Mutating a minibinder against a DUF3347 domain-containing protein

The starting design is a helical minibinder of 88 residues that sits against loops and a short stretch of strand near the C-terminal end of its target, a DUF3347 domain-containing protein from Chitinophagaceae. All structures here are computer models, and each effect on binding is predicted from them rather than measured.

Target sequence: MKSLIIATTILFATFSAQAANPALSKLLSLYYDIKNALVSSDATTANAKAAEFVKAIAGVDMHALSAAEHEAFMPLQEKLTADASAIAATTDLNKQREQFKSFSNNFFTLAKTTKLSDTPVYQQYCPMQKSYWLSNEAAVKNPYYGKQMLTCGKVTETLK

Starting binder sequence: EVNLSEKEKKYVEIVKELVRIAEEKGIEIKVLFSAIFYILRDLSDKDRIKIGMRLLEEYKDSKYAEHFDAMVGSPEQVEAIRKEEENQ

The predicted pose of the binder on its target:
Amino acid sequence: MKSLIIATTILFATFSAQAANPALSKLLSLYYDIKNALVSSDATTANAKAAEFVKAIAGVDMHALSAAEHEAFMPLQEKLTADASAIAATTDLNKQREQFKSFSNNFFTLAKTTKLSDTPVYQQYCPMQKSYWLSNEAAVKNPYYGKQMLTCGKVTETLK
Amino acid sequence: EVNLSEKEKKYVEIVKELVRIAEEKGIEIKVLFSAIFYILRDLSDKDRIKIGMRLLEEYKDSKYAEHFDAMVGSPEQVEAIRKEEENQ
């Protein structure tokens, strides 16, 4: 009698509950801190937050990552460390903003392949700089120009 | 299809005049758009996006199209504005 009923209930419960990994979510939080410092033209804070990022990424426990997270993170760890280290190596705002372009592109690759946040991640683009960044807000605040062109940009992709 | 206030129409005309001057004087596009964003800096996101939508429509076939498109912001913001205009 009736073994067909059991097969349909198990698959539904496991998919939608994937929580963001705390270590990877910390990296996203520090990325946003650097972005916001650049929006405010605050090279000292950008430098300090980039140094925190270098420390945080070095401390990621690879054994605590899921198989999918590990596969996504492993090829990006060195690139993200190099990007953040270059930002942390200077207090020259222009050099920090230039390096932030690569940092944003590499970080978006991670964000596309792992769940970093329970809230949306917005990829944004400035045509004047021909460069991308990520934001936790749909409203544009440009990290490459700050107040000079604060709202120059558009959302190009949304990760939910 | 977006209805502009009299204030927003005035900003559109100011921006069009800046474009005309920049073309006449050979002013670099970066300098032009720095001035445009500066002039609009204290407007609400809604007002700036509405102005950007009108300017994108008028300049869609020009070298300025990509930059006016950057004023329009996110699809979510545009959708919210269009819904609000439909209720009028």

From the binder's second helix, K30 and F33 lie against target M128, while F37 covers target M149, T151 and C152. R48, in the third helix, hydrogen bonds to target T151. In the fourth helix, E66, H67 and A70 gather around target P127, and D69 forms a salt bridge with target K154. In the loop that follows, binder S74 meets target V155.

What does F37Y, which adds a hydroxyl to an aromatic ring in the binder's second helix, do in the first round? Its predicted effect is strongly positive, and the mutation is carried forward. The tyrosine rests on target M149, T151 and C152, just as the phenylalanine did, so the contacts do not explain the gain. One possibility is that a ring with a polar tip better suits a patch that mixes sulfur-containing side chains with a threonine.

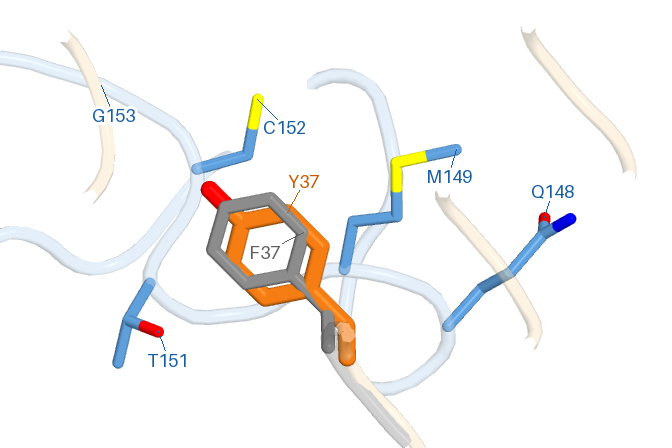
F37Y is shown with the old side chain in gray, the new one in orange, and target Q148, M149, T151, C152 and G153 in blue. Throughout, dashed lines are the polar contacts of just the one model drawn; the description keeps to bonds found in a majority of the models.

With Y37 in place, how does R48H in the third helix fare? The predicted effect is negative, so R48 stays. The arginine both leans on target T151 and hydrogen bonds to it, whereas the histidine only grazes that residue. Histidine can form hydrogen bonds too, but it is shorter and less flexible, and it probably cannot span the distance from this helix.

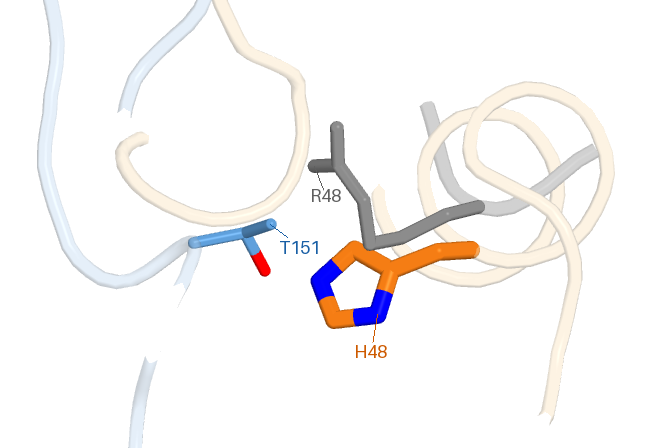
R48H is shown beside target T151.

What happens when K30F puts an aromatic ring in place of a lysine in the second helix? The predicted effect is about neutral, and the best design so far keeps K30. The lysine contacts target M128, and the phenylalanine extends that contact to target Y145 and M149. Elsewhere, however, binder S34 loses a hydrogen bond to target Q148. The added nonpolar contact and the lost bond may roughly cancel, which is a reason to check a mutation's neighbors as well as the mutation itself.

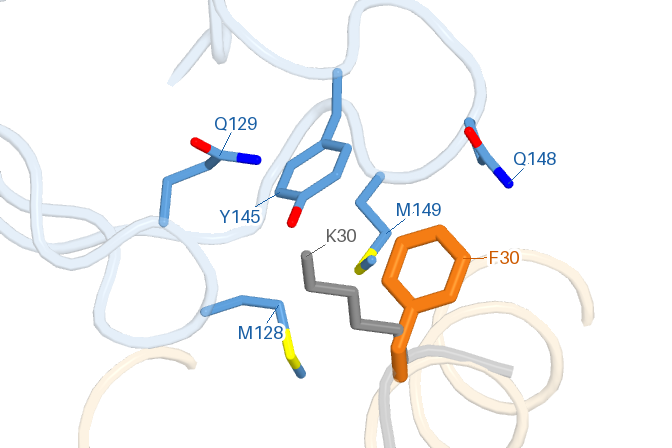
K30F is shown among target M128, Q129, Y145, Q148 and M149.

How does the design respond to E66F, which places a phenylalanine in the fourth helix? Here the predicted effect is strongly negative, and the mutation is dropped. The glutamate lies against target P127, but with phenylalanine the binder cannot be placed reliably on the target, leaving no new contacts to interpret. Aromatic rings often stack well on proline, yet this position may lack the room for one or may favor a charged side chain.

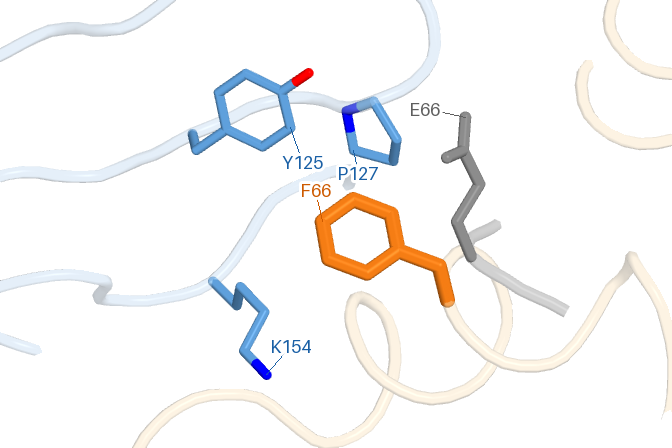
E66F is shown near target Y125, P127 and K154.

What comes of reversing the charge at binder position 30 with K30E? This round has a positive predicted effect, and E30 joins Y37 in the best design so far. The glutamate keeps the lysine's contact with target M128, and it also touches target Y145 and hydrogen bonds to it. A carboxylate is a good acceptor for a tyrosine hydroxyl. Since phenylalanine also reached Y145 without a net gain, the hydrogen bond is a plausible source of the benefit.

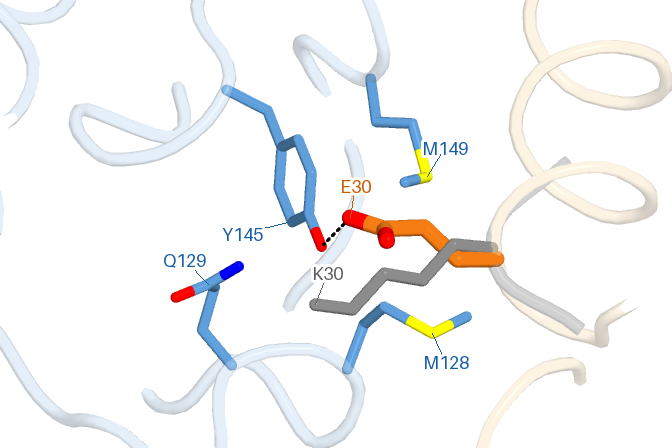
K30E is shown with target M128, Q129, Y145 and M149.

What does A70D, which brings a carboxylate into the fourth helix, do? It has a large negative predicted effect, so A70 remains. The alanine fits against target P127 and G153, whereas the aspartate variant yields no trustworthy model of the complex. A proline and a glycine offer no side chain to pair with a charge, so aspartate is likely too large, too polar or both for this close approach.

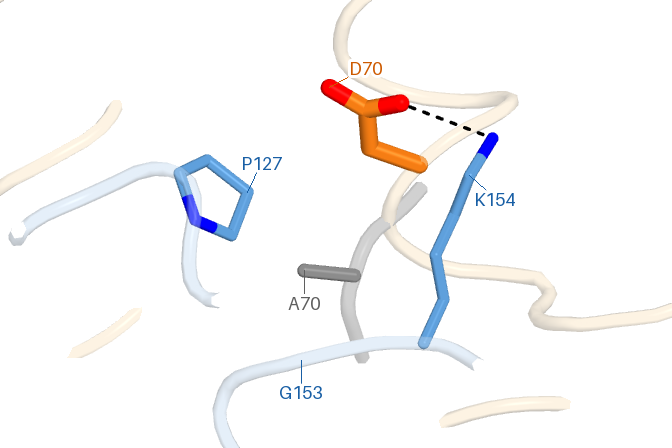
A70D is shown next to target P127, G153 and K154.

What follows when G73W swaps the smallest residue for the largest in the loop after the fourth helix? The predicted effect is positive, and W73 is carried forward with Y37 and E30. The glycine only brushed target G153 and K154. The tryptophan spreads over target A139, V140 and T151 and hydrogen bonds to the backbone of T151, while its own backbone bonds to that of target V155. The indole seems to suit this spot because it combines a broad nonpolar face with an NH that can donate to a backbone carbonyl.

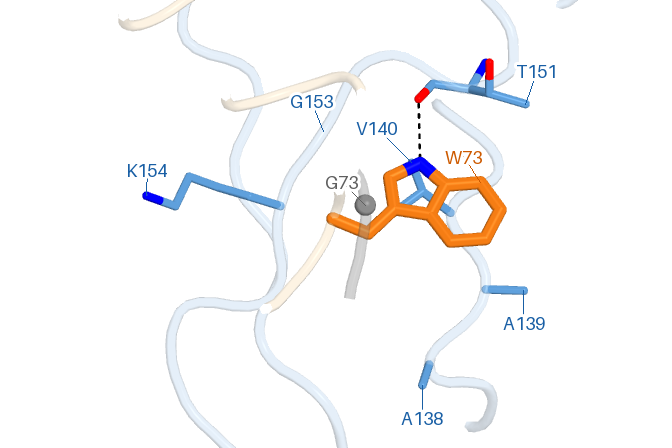
G73W is shown with target A138, A139, V140, T151, G153 and K154.

How does H67R, in the fourth helix, compare with the best design so far? The predicted effect is negative by a wide margin, and H67 is retained. The histidine nestles against target P127 and M128, while the arginine variant finds no dependable binding position. The cause can only be inferred, but a compact ring may fit against these nonpolar residues in a way that a long, positively charged side chain cannot.

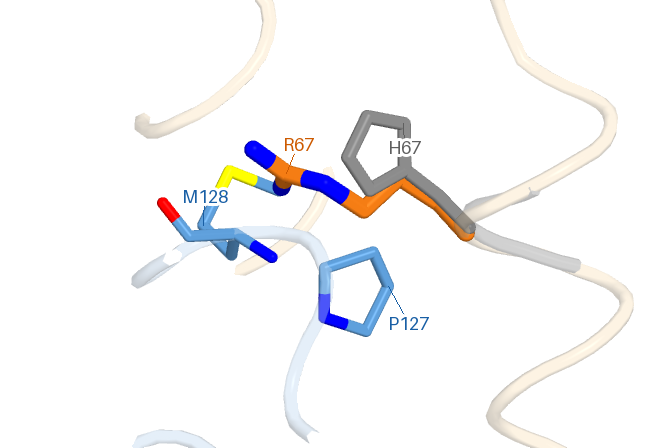
H67R is shown laid onto the earlier design's pose, beside target P127 and M128.

What about A70T, an uncharged and modest enlargement of the binder's alanine? The predicted effect is strongly negative, and alanine stays again. By this round A70 not only touches target P127 and G153 but also shares a backbone hydrogen bond with G153. Threonine still touches both and adds target C152, but that bond is gone. Binder R48 also loses its hydrogen bond to target T151. Binder W73 gains contact with target K154, but gives up target A139 and its bond to the T151 backbone. Together with A70D, this suggests that extra bulk here disturbs a close fit on which the neighbors depend.

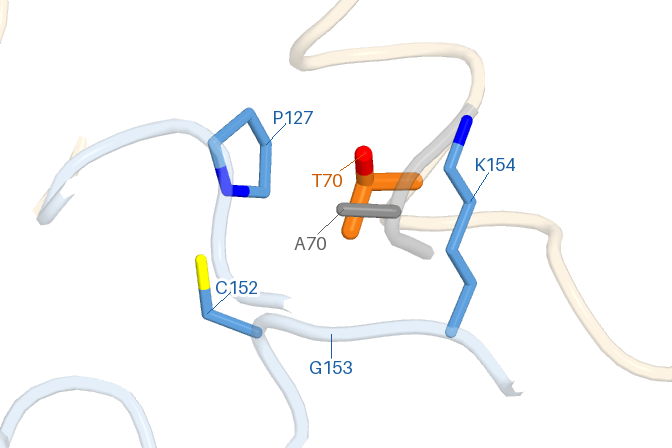
A70T is shown among target P127, C152, G153 and K154.

What is the result of W73V, which keeps the loop position nonpolar but makes it smaller? A large negative effect is predicted, so the tryptophan is kept. Valine holds on to target V140 alone, losing the contacts with target A139 and T151 and the hydrogen bonds to the backbones of T151 and V155. Nonpolar character by itself is apparently not enough, as valine has neither the reach of the indole nor its hydrogen bond donor.

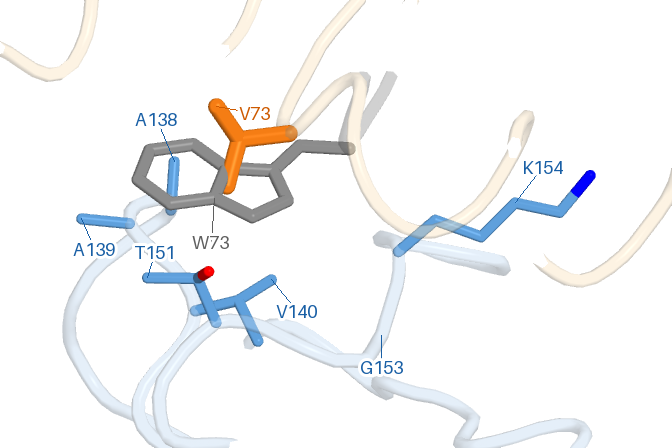
W73V is shown with target A138, A139, V140, T151, G153 and K154.

And what if W73D puts a short acidic side chain there? Its predicted effect is also strongly negative, and the best design so far is unchanged. Of the tryptophan's contacts, aspartate retains only target V140, and the binder shifts on the target. A carboxylate cannot donate a hydrogen bond to a backbone carbonyl and covers little nonpolar surface, which probably makes it a poor match for this patch.

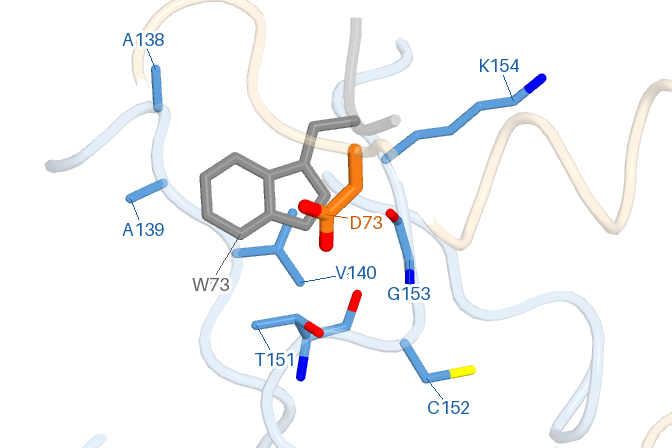
W73D is shown with nearby target residues, including A139, V140, T151 and C152.

How does E66F fare now that the binder carries E30 and W73? Once more the predicted effect is strongly negative, and E66 stays. The glutamate still rests on target P127, and the phenylalanine variant again gives no reliable arrangement of the two proteins. The same result in both backgrounds suggests that the trouble lies with the substitution itself, and that the gains elsewhere do not compensate for it.

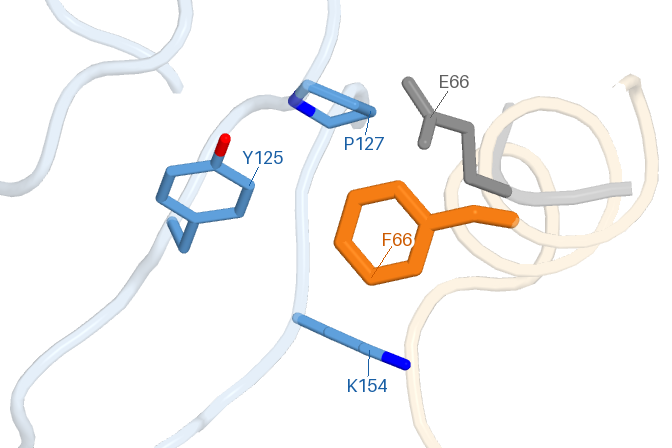
E66F is shown for this round with target Y125, P127 and K154.

What does W73K do, with its long, flexible, positively charged side chain? The predicted effect is negative, though less so than for valine or aspartate, and W73 remains. Lysine touches target V140 and hydrogen bonds to the backbones of target T151 and G153, but lacks the tryptophan's contact with target A139 and its backbone bond to V155. In addition, binder R48 lets go of target T151, and binder A70 loses its backbone bond to target G153. Length and a donor group may let lysine do part of the tryptophan's job, without the broad ring that seems to steady the surrounding interface.

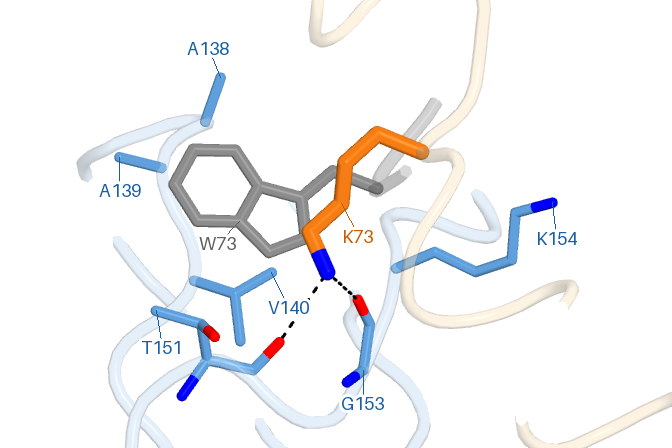
W73K is shown with target A138, A139, V140, T151, G153 and K154.

What happens when Y37Q trades the tyrosine in the second helix for a polar amide? The mutation has a large negative predicted effect and is not kept. The tyrosine lies across target M149, T151 and C152, whereas with glutamine the binder's placement becomes uncertain. Both phenylalanine and tyrosine cover this patch, so the ring is probably the foundation of the contact, and a polar group alone does not appear to replace it.

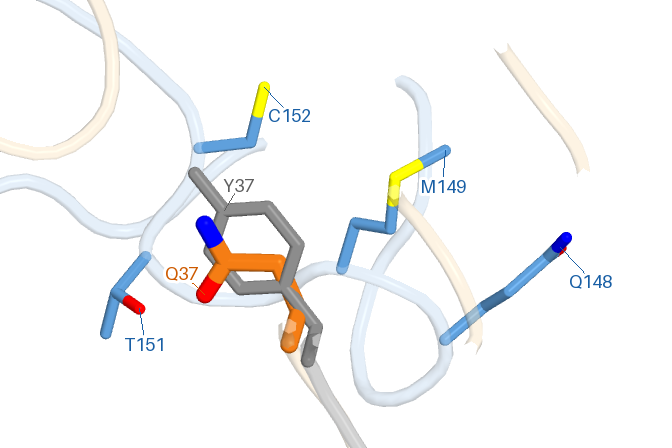
Y37Q is shown laid onto the earlier design's pose, near target Q148, M149, T151 and C152.

What is the effect of E30D, which keeps the charge but shortens the binder's side chain by one carbon? It is predicted to be strongly negative, so E30 is retained. Glutamate contacts target M128 and Y145 and hydrogen bonds to the latter, while the aspartate variant cannot be modelled on the target with any certainty. Lysine, phenylalanine and glutamate all reach M128 despite their different charges, so reach and some nonpolar surface may matter more here than charge does. Aspartate is also less favorable within a helix, which could contribute.

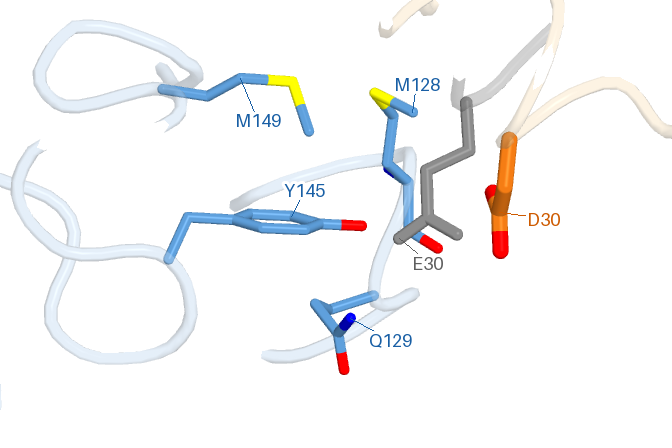
E30D is shown with target M128, Q129, Y145 and M149.

The best design overall carries K30E, F37Y and G73W. Their combined predicted effect relative to the start is strongly positive, and the interface is modelled with confidence.

Final binder sequence: EVNLSEKEKKYVEIVKELVRIAEEKGIEIEVLFSAIYYILRDLSDKDRIKIGMRLLEEYKDSKYAEHFDAMVWSPEQVEAIRKEEENQ

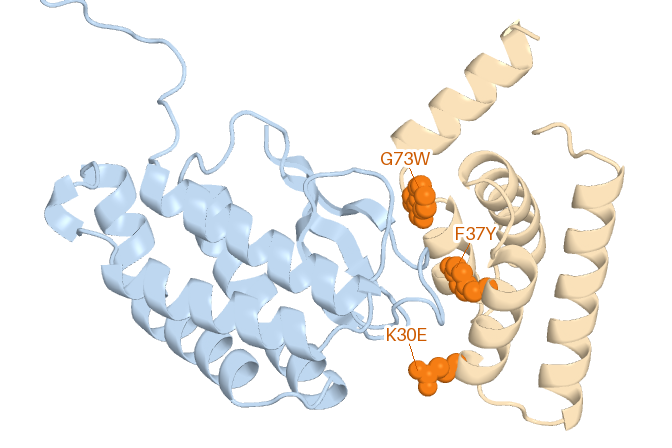
The whole final complex is shown with the target in pale blue, the binder in pale orange, and the side chains changed by K30E, F37Y and G73W as orange spheres.

Against this target, the predictions favor a binder that covers nonpolar patches on the loops while hydrogen bonding to nearby side chains and backbone. At binder position 37 they favor an aromatic ring, tyrosine over phenylalanine, on target M149, T151 and C152. At position 30 they favor glutamate, which is long enough to lie on target M128 and bond to Y145. At position 73 they favor tryptophan, which spans target A139, V140 and T151 and bonds to the target's backbone.

The predictions also favor keeping the long R48 beside target T151, and E66, H67 and the small A70 around target P127. Binder I29, F33, S34, D69 and S74 complete the modelled interface, though none was mutated. The changes to avoid are a larger residue at 70, phenylalanine at 66, arginine at 67, a shortening to aspartate at 30 or histidine at 48, and the loss of the aromatic ring at 37 or 73.